# Designing a minibinder for bacterio-opsin activator

The target is bacterio-opsin activator from Thermotogaceae.

Target sequence: MILEPRPSNTGKQIEQLATKVLLRSIELLGGLSKLAQHRNLTWLASLARACIAVVLKEEYMKTEKEIAEYLGVSTASVRNMLRANVDVVKEKLADLDKLSEEEKGELKTHTAGAVAKLAYRLVKQEQNTDTLIEGLSAGEAGWSV

Starting binder sequence: QEEEEEAERLKEEVIRWIREFIRFILNGADAGNRDFRRILRRIQRRFDILLEALARLEERERQ

Predicted starting complex, target first:
């Protein structure tokens, strides 16, 4: 039997998780409608890089230097993303119009990093909750839906 | 009804492009910084078009 070449599972896992984190980050920033109102795709690029950085750090234990090389950005930028203070950004998320004015040209690396870190935590909480619910359902095979 | 279905299709299209954008970034580390930025700007232009279409749909729903 001839085995077909397998695709890289690590690359696809990173892509899937980073996509979920990015979509959640967009929700935290007011959704696609708020992004469209700002017409600011630079924010999307900054968020995407931050989401990938967080995933590489938290799931694959990459160093700041390795992440910077992978993303094509400075190590200082990665450091600012990963060390960002989530509590500070929660205050900024409470006033999205003010945030838009302060960050017009591009989303700051620490803002993007903090949003990505918060989004990552929420995605992992949802996954853990879903896994627990699925496990309970499987252990109680007599119940469905 | 039809307007809600069109908005959902547009959101799904934007989500698909976001996934492609993530994939491009993940694969771009080997392409060199100059080529990566050029291609990223082209993808950003496409996102502008999709986000503008979504903004028009949201504006219509408010009216």
């Amino acid at each position: 039997m001839i085995l077909e070449p397998r695709p890289s599972n690590t690359g696809k896992q990173i892509e899937q998780l980073a996509t979920k984190v990015l979509l959640r980050s967009i929700e935290l920033l007011g959704g696609l409608s708020k992004l469209a109102q700002h017409r600011n795709l630079t924010w999307l690029a900054s968020l995407a890089r931050a989401c990938i950085a967080v995933v590489l750090k938290e799931e694959y234990m990459k160093t700041e230097k390795e992440i910077a090389e992978y993303l094509g950005v400075s190590t200082a930028s990665v450091r600012n993303m990963l060390r960002a203070n989530v509590d500070v950004v929660k205050e900024k998320l409470a006033d999205l119009d003010k945030l838009s004015e302060e960050e017009k040209g591009e989303l700051k690396t620490h803002t993007a990093g903090a949003v990505a870190k918060l989004a990552y935590r929420l995605v992992k909480q949802e996954q853990n909750t879903d896994t627990l619910i699925e496990g309970l359902s499987a252990g109680e095979a007599g119940w469905s839906v | 009804q039809e307007e809600e279905e069109e908005a959902e299709r547009l959101k799904e299209e934007v989500i698909r492009w976001i996934r492609e954008f993530i994939r491009f970034i993940l694969n771009g580390a080997d392409a060199g910084n100059r080529d990566f930025r050029r291609i990223l700007r082209r993808i950003q232009r496409r996102f502008d078009i999709l986000l503008e279409a979504l903004a028009r749909l949201e504006e219509r729903e408010r009216q």

All structures and binding changes here come from computational modelling, not from measurement.

## Contacts from helix 1 and helix 2

What happens when the binder takes Ile18 to Leu and Leu26 to Val?

Prediction: The modelled interface improves. The starting binder cannot be placed reliably on the target, but this candidate can. In helix 1, Leu18 rests against target Leu22 and Leu44, while Val26 meets target Gly11 and forms a backbone hydrogen bond to target Tyr70. Both replacements keep a hydrophobic side chain and alter its shape, so a better fit is plausible, though neither can be credited alone. This candidate becomes the reference, the design to build on and compare with.

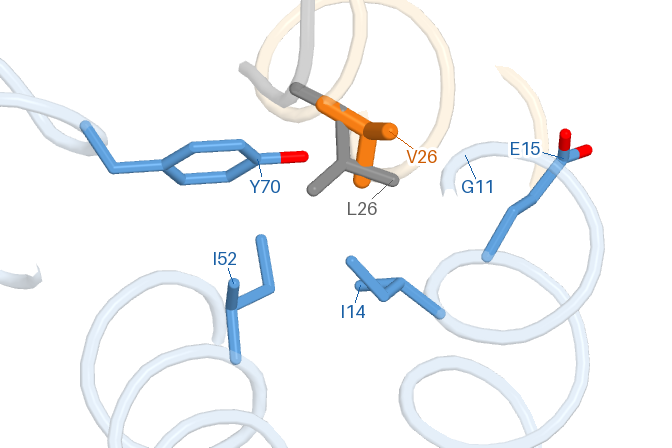
Leu26 to Val near target Gly11, Glu15 and Tyr70, with the old side chain gray, the new one orange and target residues blue. Here and below, any dashes link polar atoms that lie close in one sampled model; the text goes by what most predictions agree on, which may be fewer bonds.

How does the binder fare with Arg19 to Lys and Leu54 to Asp?

Prediction: It scores below the reference, and its placement becomes uncertain. Arg19 in helix 1 lies against target Thr19, and lysine keeps its charge with less reach. Leu54 has no stable target contact, but aspartate is a poor helix former and might unsettle helix 2.

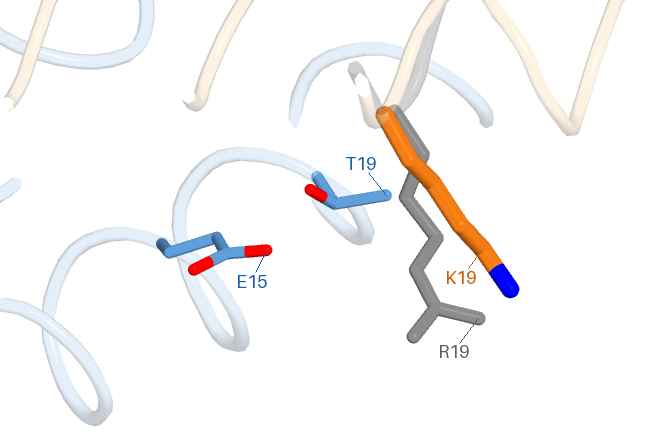
Arg19 to Lys, overlaid on the reference pose, beside target Glu15 and Thr19.

What follows from Ile22 to Trp with Asp30 to Lys?

Prediction: Predicted affinity falls sharply, and no reliable binding mode remains. Binder Ile22 nestles among target Glu15, Ala18, Leu22, Ala48 and Ile52, where a tryptophan ring is probably too large. Asp30 in the binder's loop has no lasting target partner, although its charge reversal may also matter.

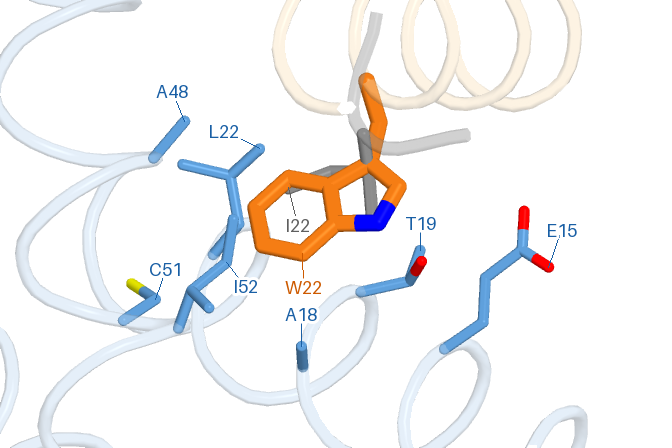
Ile22 to Trp among target Ala18, Leu22, Ala48 and Ile52.

What do Ile15 to Leu and Phe47 to Pro do?

Prediction: The candidate underperforms badly in silico and has no dependable placement. In the reference, Ile15 contacts target Leu23 and Phe47 contacts target Leu44. Proline lacks the backbone hydrogen-bond donor needed within a helix, so distortion of helix 2 is a likely contributor.

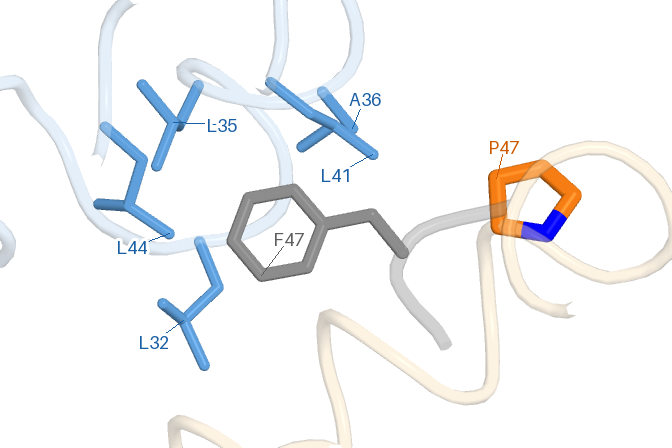
Phe47 to Pro near target Leu35, Leu41 and Leu44.

How do Lys11 to Trp and Leu54 to Ser affect the design?

Prediction: Predicted binding is reduced, and the docking is uncertain. Lys11 only grazes target Leu32 and Ser33, and a rigid ring may fit there less easily than a flexible chain. Position 54 again turns polar in a losing candidate, which suggests, without isolating it, a supporting role for that leucine.

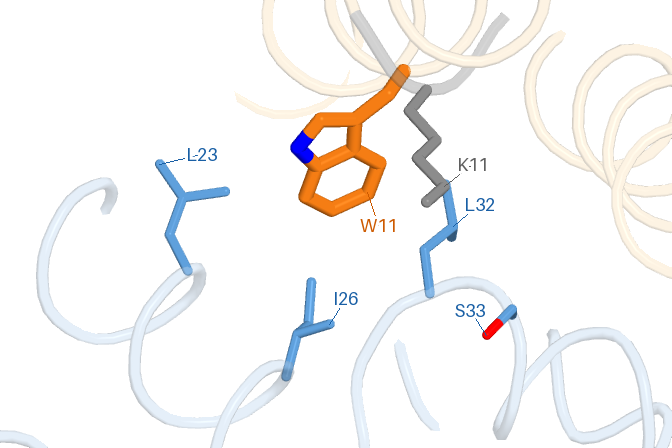
Lys11 to Trp near target Ile26, Leu32 and Ser33.

What comes of Val14 to Leu and Ile15 to Met?

Prediction: The modelled interface deteriorates, leaving no clear pose. In the reference, Val14 sits against target Leu32 and Ile15 against target Leu23. Both replacements are hydrophobic but longer, so this stretch of helix 1 may have little spare room.

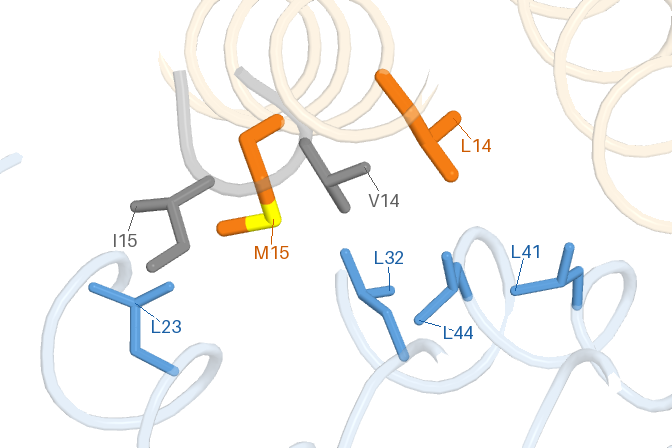
Val14 to Leu and Ile15 to Met near target Leu23 and Leu32.

What is the effect of Phe21 to Lys, Ala31 to Tyr and Leu50 to Trp?

Prediction: The candidate scores far below the reference and cannot be placed with confidence. Phe21 covers target Ala45 and Ala48, whose methyl groups offer nothing to balance a lysine's charge. Ala31 and Leu50 have no persistent target contacts, but large rings at those positions could also interfere.

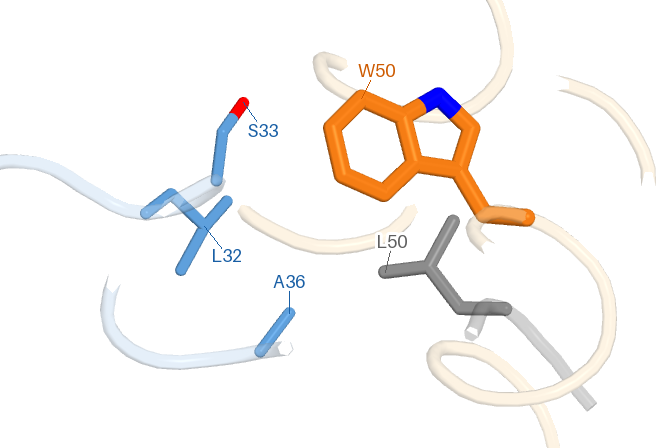
Leu50 to Trp near target Leu32, Ser33 and Ala36.

## The binder's loop and its flanking helices

Where do Asp30 to Ser and Leu40 to Thr leave the design?

Prediction: Predicted binding is essentially unchanged. Ser30 brushes target Tyr70, while Thr40 gives up the leucine's contact with target Ala45. Elsewhere, binder Leu54 reaches target Leu32. These gains and losses may cancel, and the reference stays as it is.

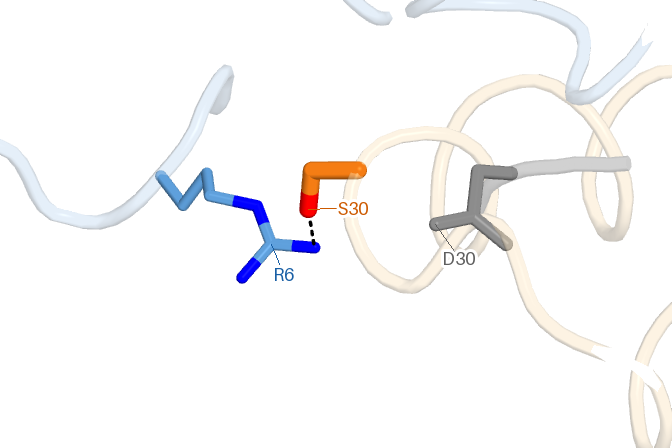
Asp30 to Ser near target Arg6, with the old binder overlaid on the new pose.

What happens with Asn27 to Gln and Phe47 to Leu?

Prediction: Predicted affinity rises, and both replacements are carried forward. Gln27, a methylene longer than asparagine, makes a new hydrogen bond to target Glu15. Leu47 loses the phenylalanine's contact with target Leu44. The binder also shifts, so that Lys11 hydrogen-bonds to target Ser33, Val26 meets target Ile52 and Leu54 meets target Leu32. The benefit may lie in this broader reseating.

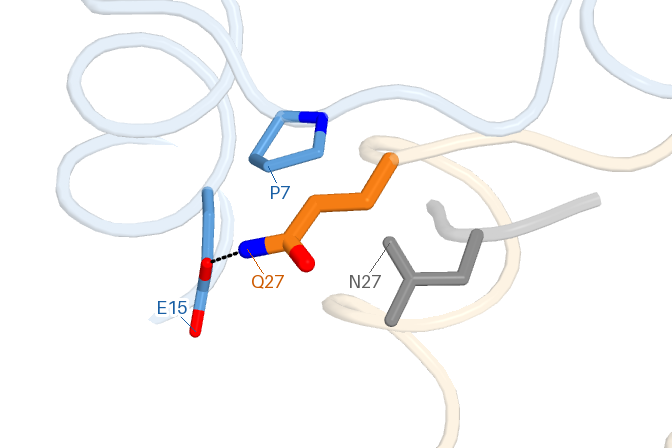
Asn27 to Gln near target Pro7 and Glu15.

How does a candidate with Gln27 to Asn, Ala31 to Asp and Gln44 to Asp compare?

Prediction: It underperforms the reference by a wide margin in silico, with no trustworthy pose. In the reference, Gln27 hydrogen-bonds to target Glu15, and Gln44 touches target Ala45 and hydrogen-bonds to target Arg49. Ala31 has no regular partner. Shortening both glutamines may break the polar links that support this particular arrangement.

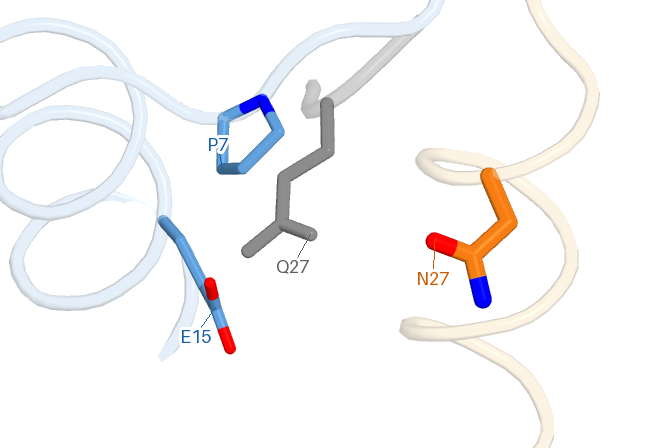
Gln27 to Asn, overlaid on the reference pose, near target Pro7 and Glu15.

What about Ile22 to Tyr, Gln27 to His, Asp48 to Glu and Glu59 to Arg?

Prediction: Predicted binding is greatly reduced, and the placement is unresolved. All four positions engage the target in the reference. Tyrosine probably crowds the site around target Ala18, Leu22 and Ile52, and Arg59 puts a positive charge where glutamate pairs with target Arg39. The Gln27 bond to target Glu15 and the Asp48 contact with target Leu41 are also at risk.

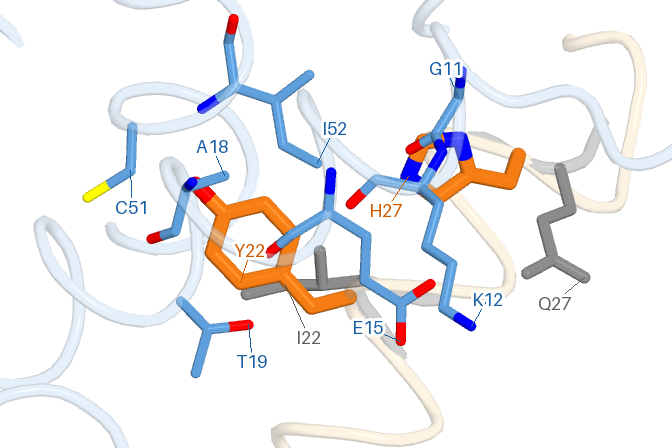
Ile22 to Tyr and Gln27 to His, overlaid on the reference pose, near target Glu15, Ala18 and Ile52.

What results from Ile15 to Val, Phe24 to Leu, Ala31 to Asp and Gln44 to Asp?

Prediction: This candidate scores above the reference and replaces it. In a shifted pose, Asp31 forms a salt bridge with target Arg49, and position 44 trades target Ala45 and Arg49 for a salt bridge with target Arg39. Val15 keeps target Leu23 but releases target Leu32, and position 24 still has no lasting contact. The links from Gln27 to target Glu15 and from Glu59 to target Arg39 disappear.

The same two aspartates fare very poorly alongside Gln27 to Asn, so their value appears to depend on the accompanying residues.

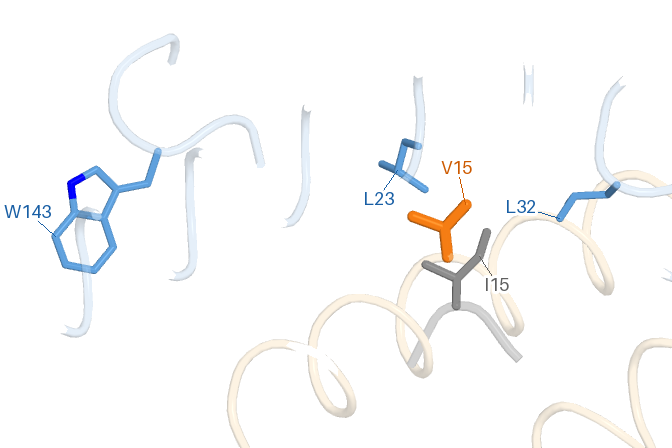
Ile15 to Val near target Leu23, Leu32 and Trp143.

How does the design respond to Ile22 to Lys and Phe36 to Leu?

Prediction: The modelled interface deteriorates severely, and no convincing pose emerges. Lysine would bury a charge in the largely nonpolar site that Ile22 fills, among target Ala18, Leu22, Ala48 and Ile52. Phe36 only skims target Ala45 and Arg49, making position 22 the likelier cause.

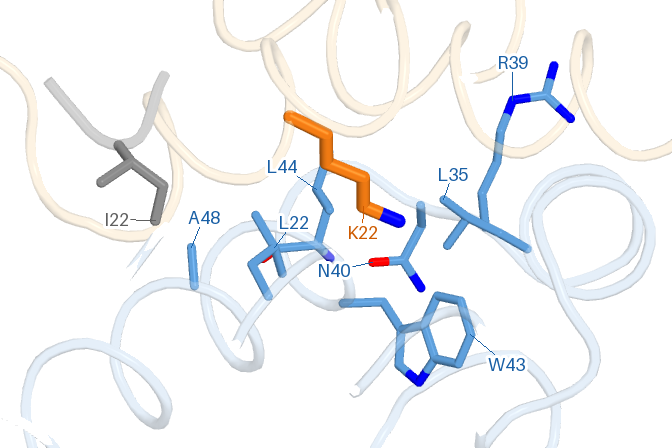
Ile22 to Lys, overlaid on the reference pose, with target Leu22, Leu44 and Ala48.

## The helix faces near target Ala36 and Ala48

What do Glu3 to Asp, Leu51 to Ala and Ala53 to Val bring?

Prediction: Predicted binding is improved, and all three are kept. Position 51 still touches target Ala36 with its smaller side chain, and binder Leu50 now joins it there. Less bulk may let helix 2 settle closer. Positions 3 and 53 have no consistent target contact before or after, so contacts do not explain any share they have.

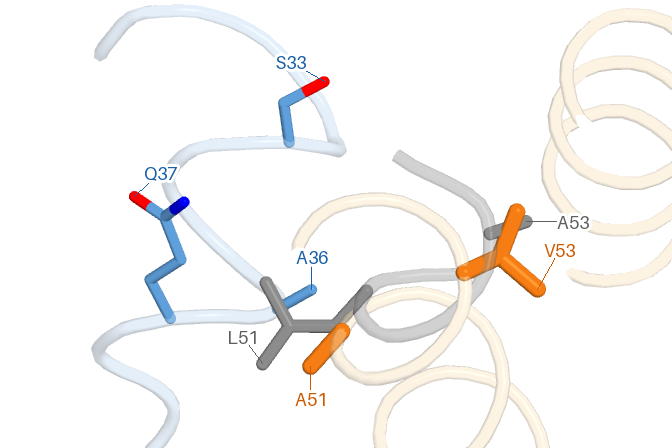
Leu51 to Ala and Ala53 to Val near target Ser33, Ala36 and Gln37.

What is the outcome of Trp17 to Tyr with Phe21 to Leu?

Prediction: The candidate outperforms the reference in silico and takes its place. Leu21 retains target Ala48 but lets go of target Ala45, while neither residue at position 17 engages the target steadily. Binder Leu18 gains target Ile26, and binder Val26 loses target Ile52. Smaller side chains may seat helix 1 better, though the contacts give no clear explanation.

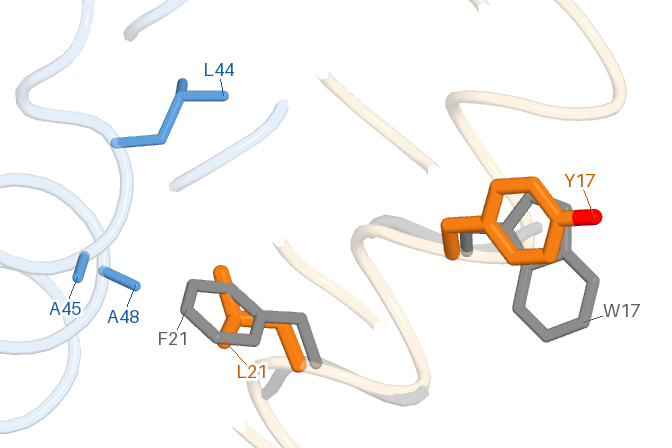
Phe21 to Leu and Trp17 to Tyr near target Leu44, Ala45 and Ala48.

How do Leu40 to Phe, Leu47 to Ile, Asp48 to Glu and Leu50 to Phe fare?

Prediction: Predicted affinity falls. Phe40 turns a glancing contact with target Ala45 into packing against target Leu41, Leu44 and Ala45. Ile47 adds target Leu32 to its contacts with target Leu35 and Ala36, and binder Ile25 reaches target Arg49. However, the salt bridge that Asp48 makes with target Arg39 in the reference fades to a light touch. Binder positions 50 and 51 both lose target Ala36, and Val26 loses target Glu15. The added packing apparently fails to repay these losses.

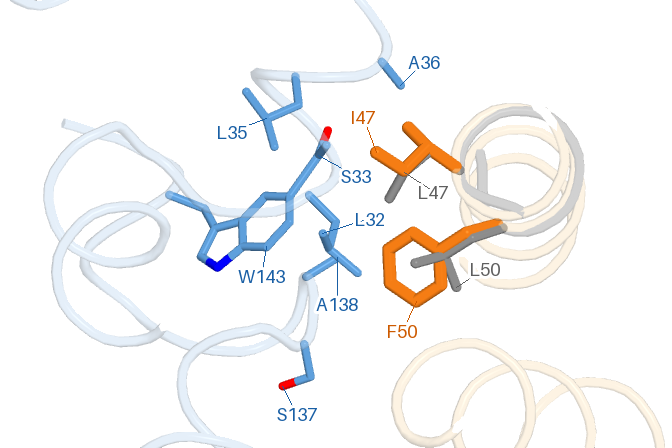
Leu47 to Ile and Leu50 to Phe near target Leu32, Leu35 and Ala36, with the old binder overlaid on the new pose.

What follows from Arg19 to Asp, Ile25 to Phe, Leu50 to Glu and Glu58 to Leu?

Prediction: The candidate scores far below the reference, and its binding mode is unclear. In the reference, Arg19 contacts target Thr19, Ile25 contacts target Ile52, and Leu50 covers target Leu32 and Ala36. Glu58 has no stable partner. Lost reach at 19, extra bulk at 25 and a charge facing nonpolar surface at 50 could each contribute.

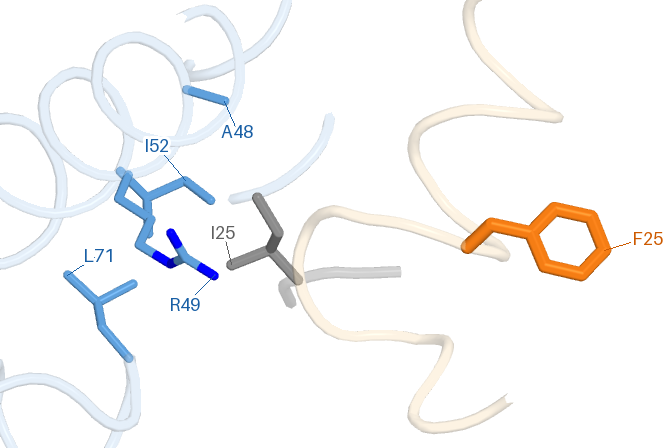
Ile25 to Phe, overlaid on the reference pose, near target Arg49, Ile52 and Leu71.

## Around the loop and target Arg49

What happens with Asp30 to Leu, Asp31 to Ala, Phe36 to Lys and Glu58 to Asp?

Prediction: Predicted binding is strongly reduced. Ala31 cannot keep the salt bridge to target Arg49, Lys36 loses faint contacts with target Ala45 and Arg49, and position 30 now grazes target Tyr70 instead of Arg49. The pose shifts, parting Asp48 from target Arg39, Leu47 from target Ala36 and Leu50 from target Leu32.

New contacts do form: Ala29 with target Tyr70, Leu47 with target Leu44, and Leu54 and Asp58 with target Ala36. Losing both salt bridges plausibly outweighs them.

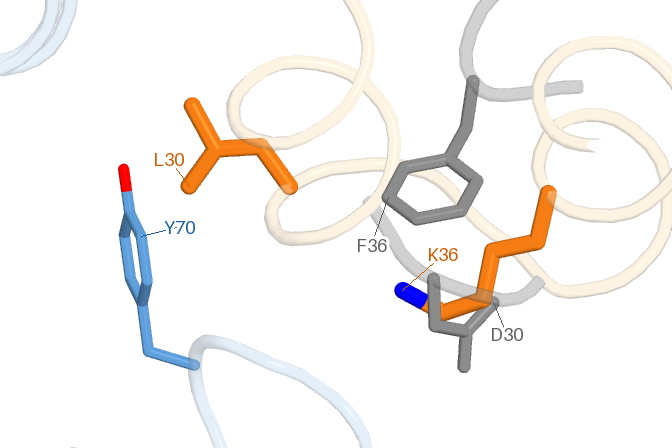
Phe36 to Lys and Asp30 to Leu with target Tyr70, the old binder overlaid on the new pose.

What is the effect of Arg16 to Ala and Arg34 to Pro?

Prediction: The candidate scores about level with the reference, and neither replacement is kept. Neither position holds a target contact before or after. Proline may be tolerated at 34 because it lies near the start of helix 2, where its missing backbone donor matters less.

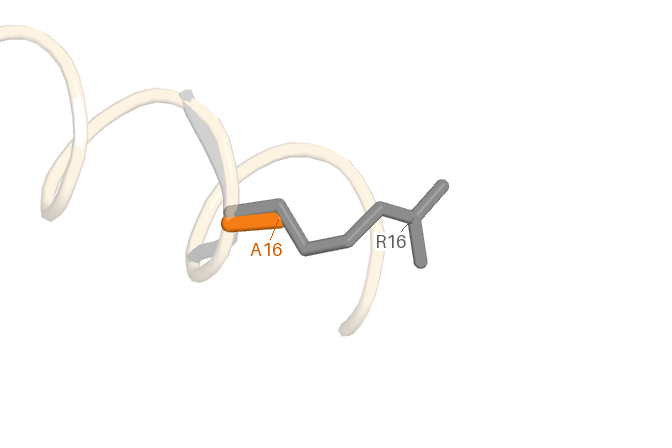
Arg16 to Ala, with no target residue near enough to draw.

## The whole interface

The best design is the candidate that adds Trp17 to Tyr and Phe21 to Leu to the replacements already kept. It scores far above the starting binder, and its interface is predicted with confidence.

Final binder sequence: QEDEEEAERLKEEVVRYLRELIRLIVQGADDGNRDFRRILRRIDRRLDILAEVLARLEERERQ

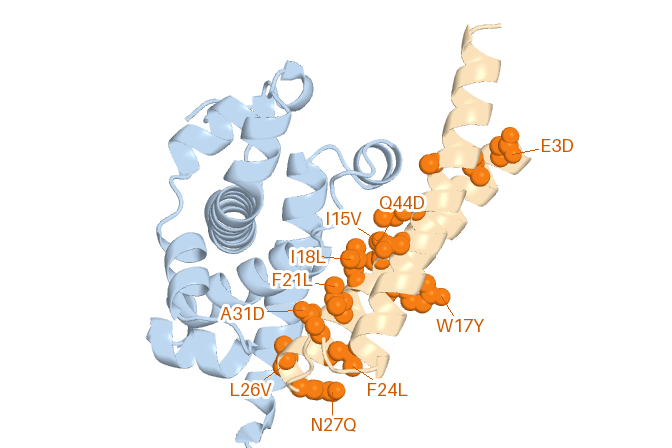
The final complex, with the target pale blue, the binder pale orange and side chains that differ from the start as orange spheres.

The predictions favor a hydrophobic face of small and medium aliphatic side chains, although every replacement comes with others, so individual preferences are inferred. On binder helix 1, Ile22 fills the site among target Glu15, Ala18, Leu22, Ala48 and Ile52, flanked by binder Leu18, Leu21 and Ile25. Val14 and Val15 cover target Leu32 and Leu23, while Val26 sits by target Gly11 and makes a backbone hydrogen bond to target Tyr70. The long chains of binder Lys11, Arg19 and Arg23 lie against target Leu32, Thr19 and Glu15, respectively.

On helix 2, the predictions favor similar chemistry: Ile43 against target Leu44, and Leu47, Leu50, a small Ala51 and Leu54 along the target stretch from Leu32 to Ala36. They also favor acidic partners for the target's arginines, with Asp31 facing target Arg49 and Asp48 facing target Arg39.

The modelled results argue against large rings or charges at binder positions 22 and 50, lysine at 21, longer side chains at 14 and 15, polar residues at 54, proline in the middle of helix 2, and giving up the two salt bridges.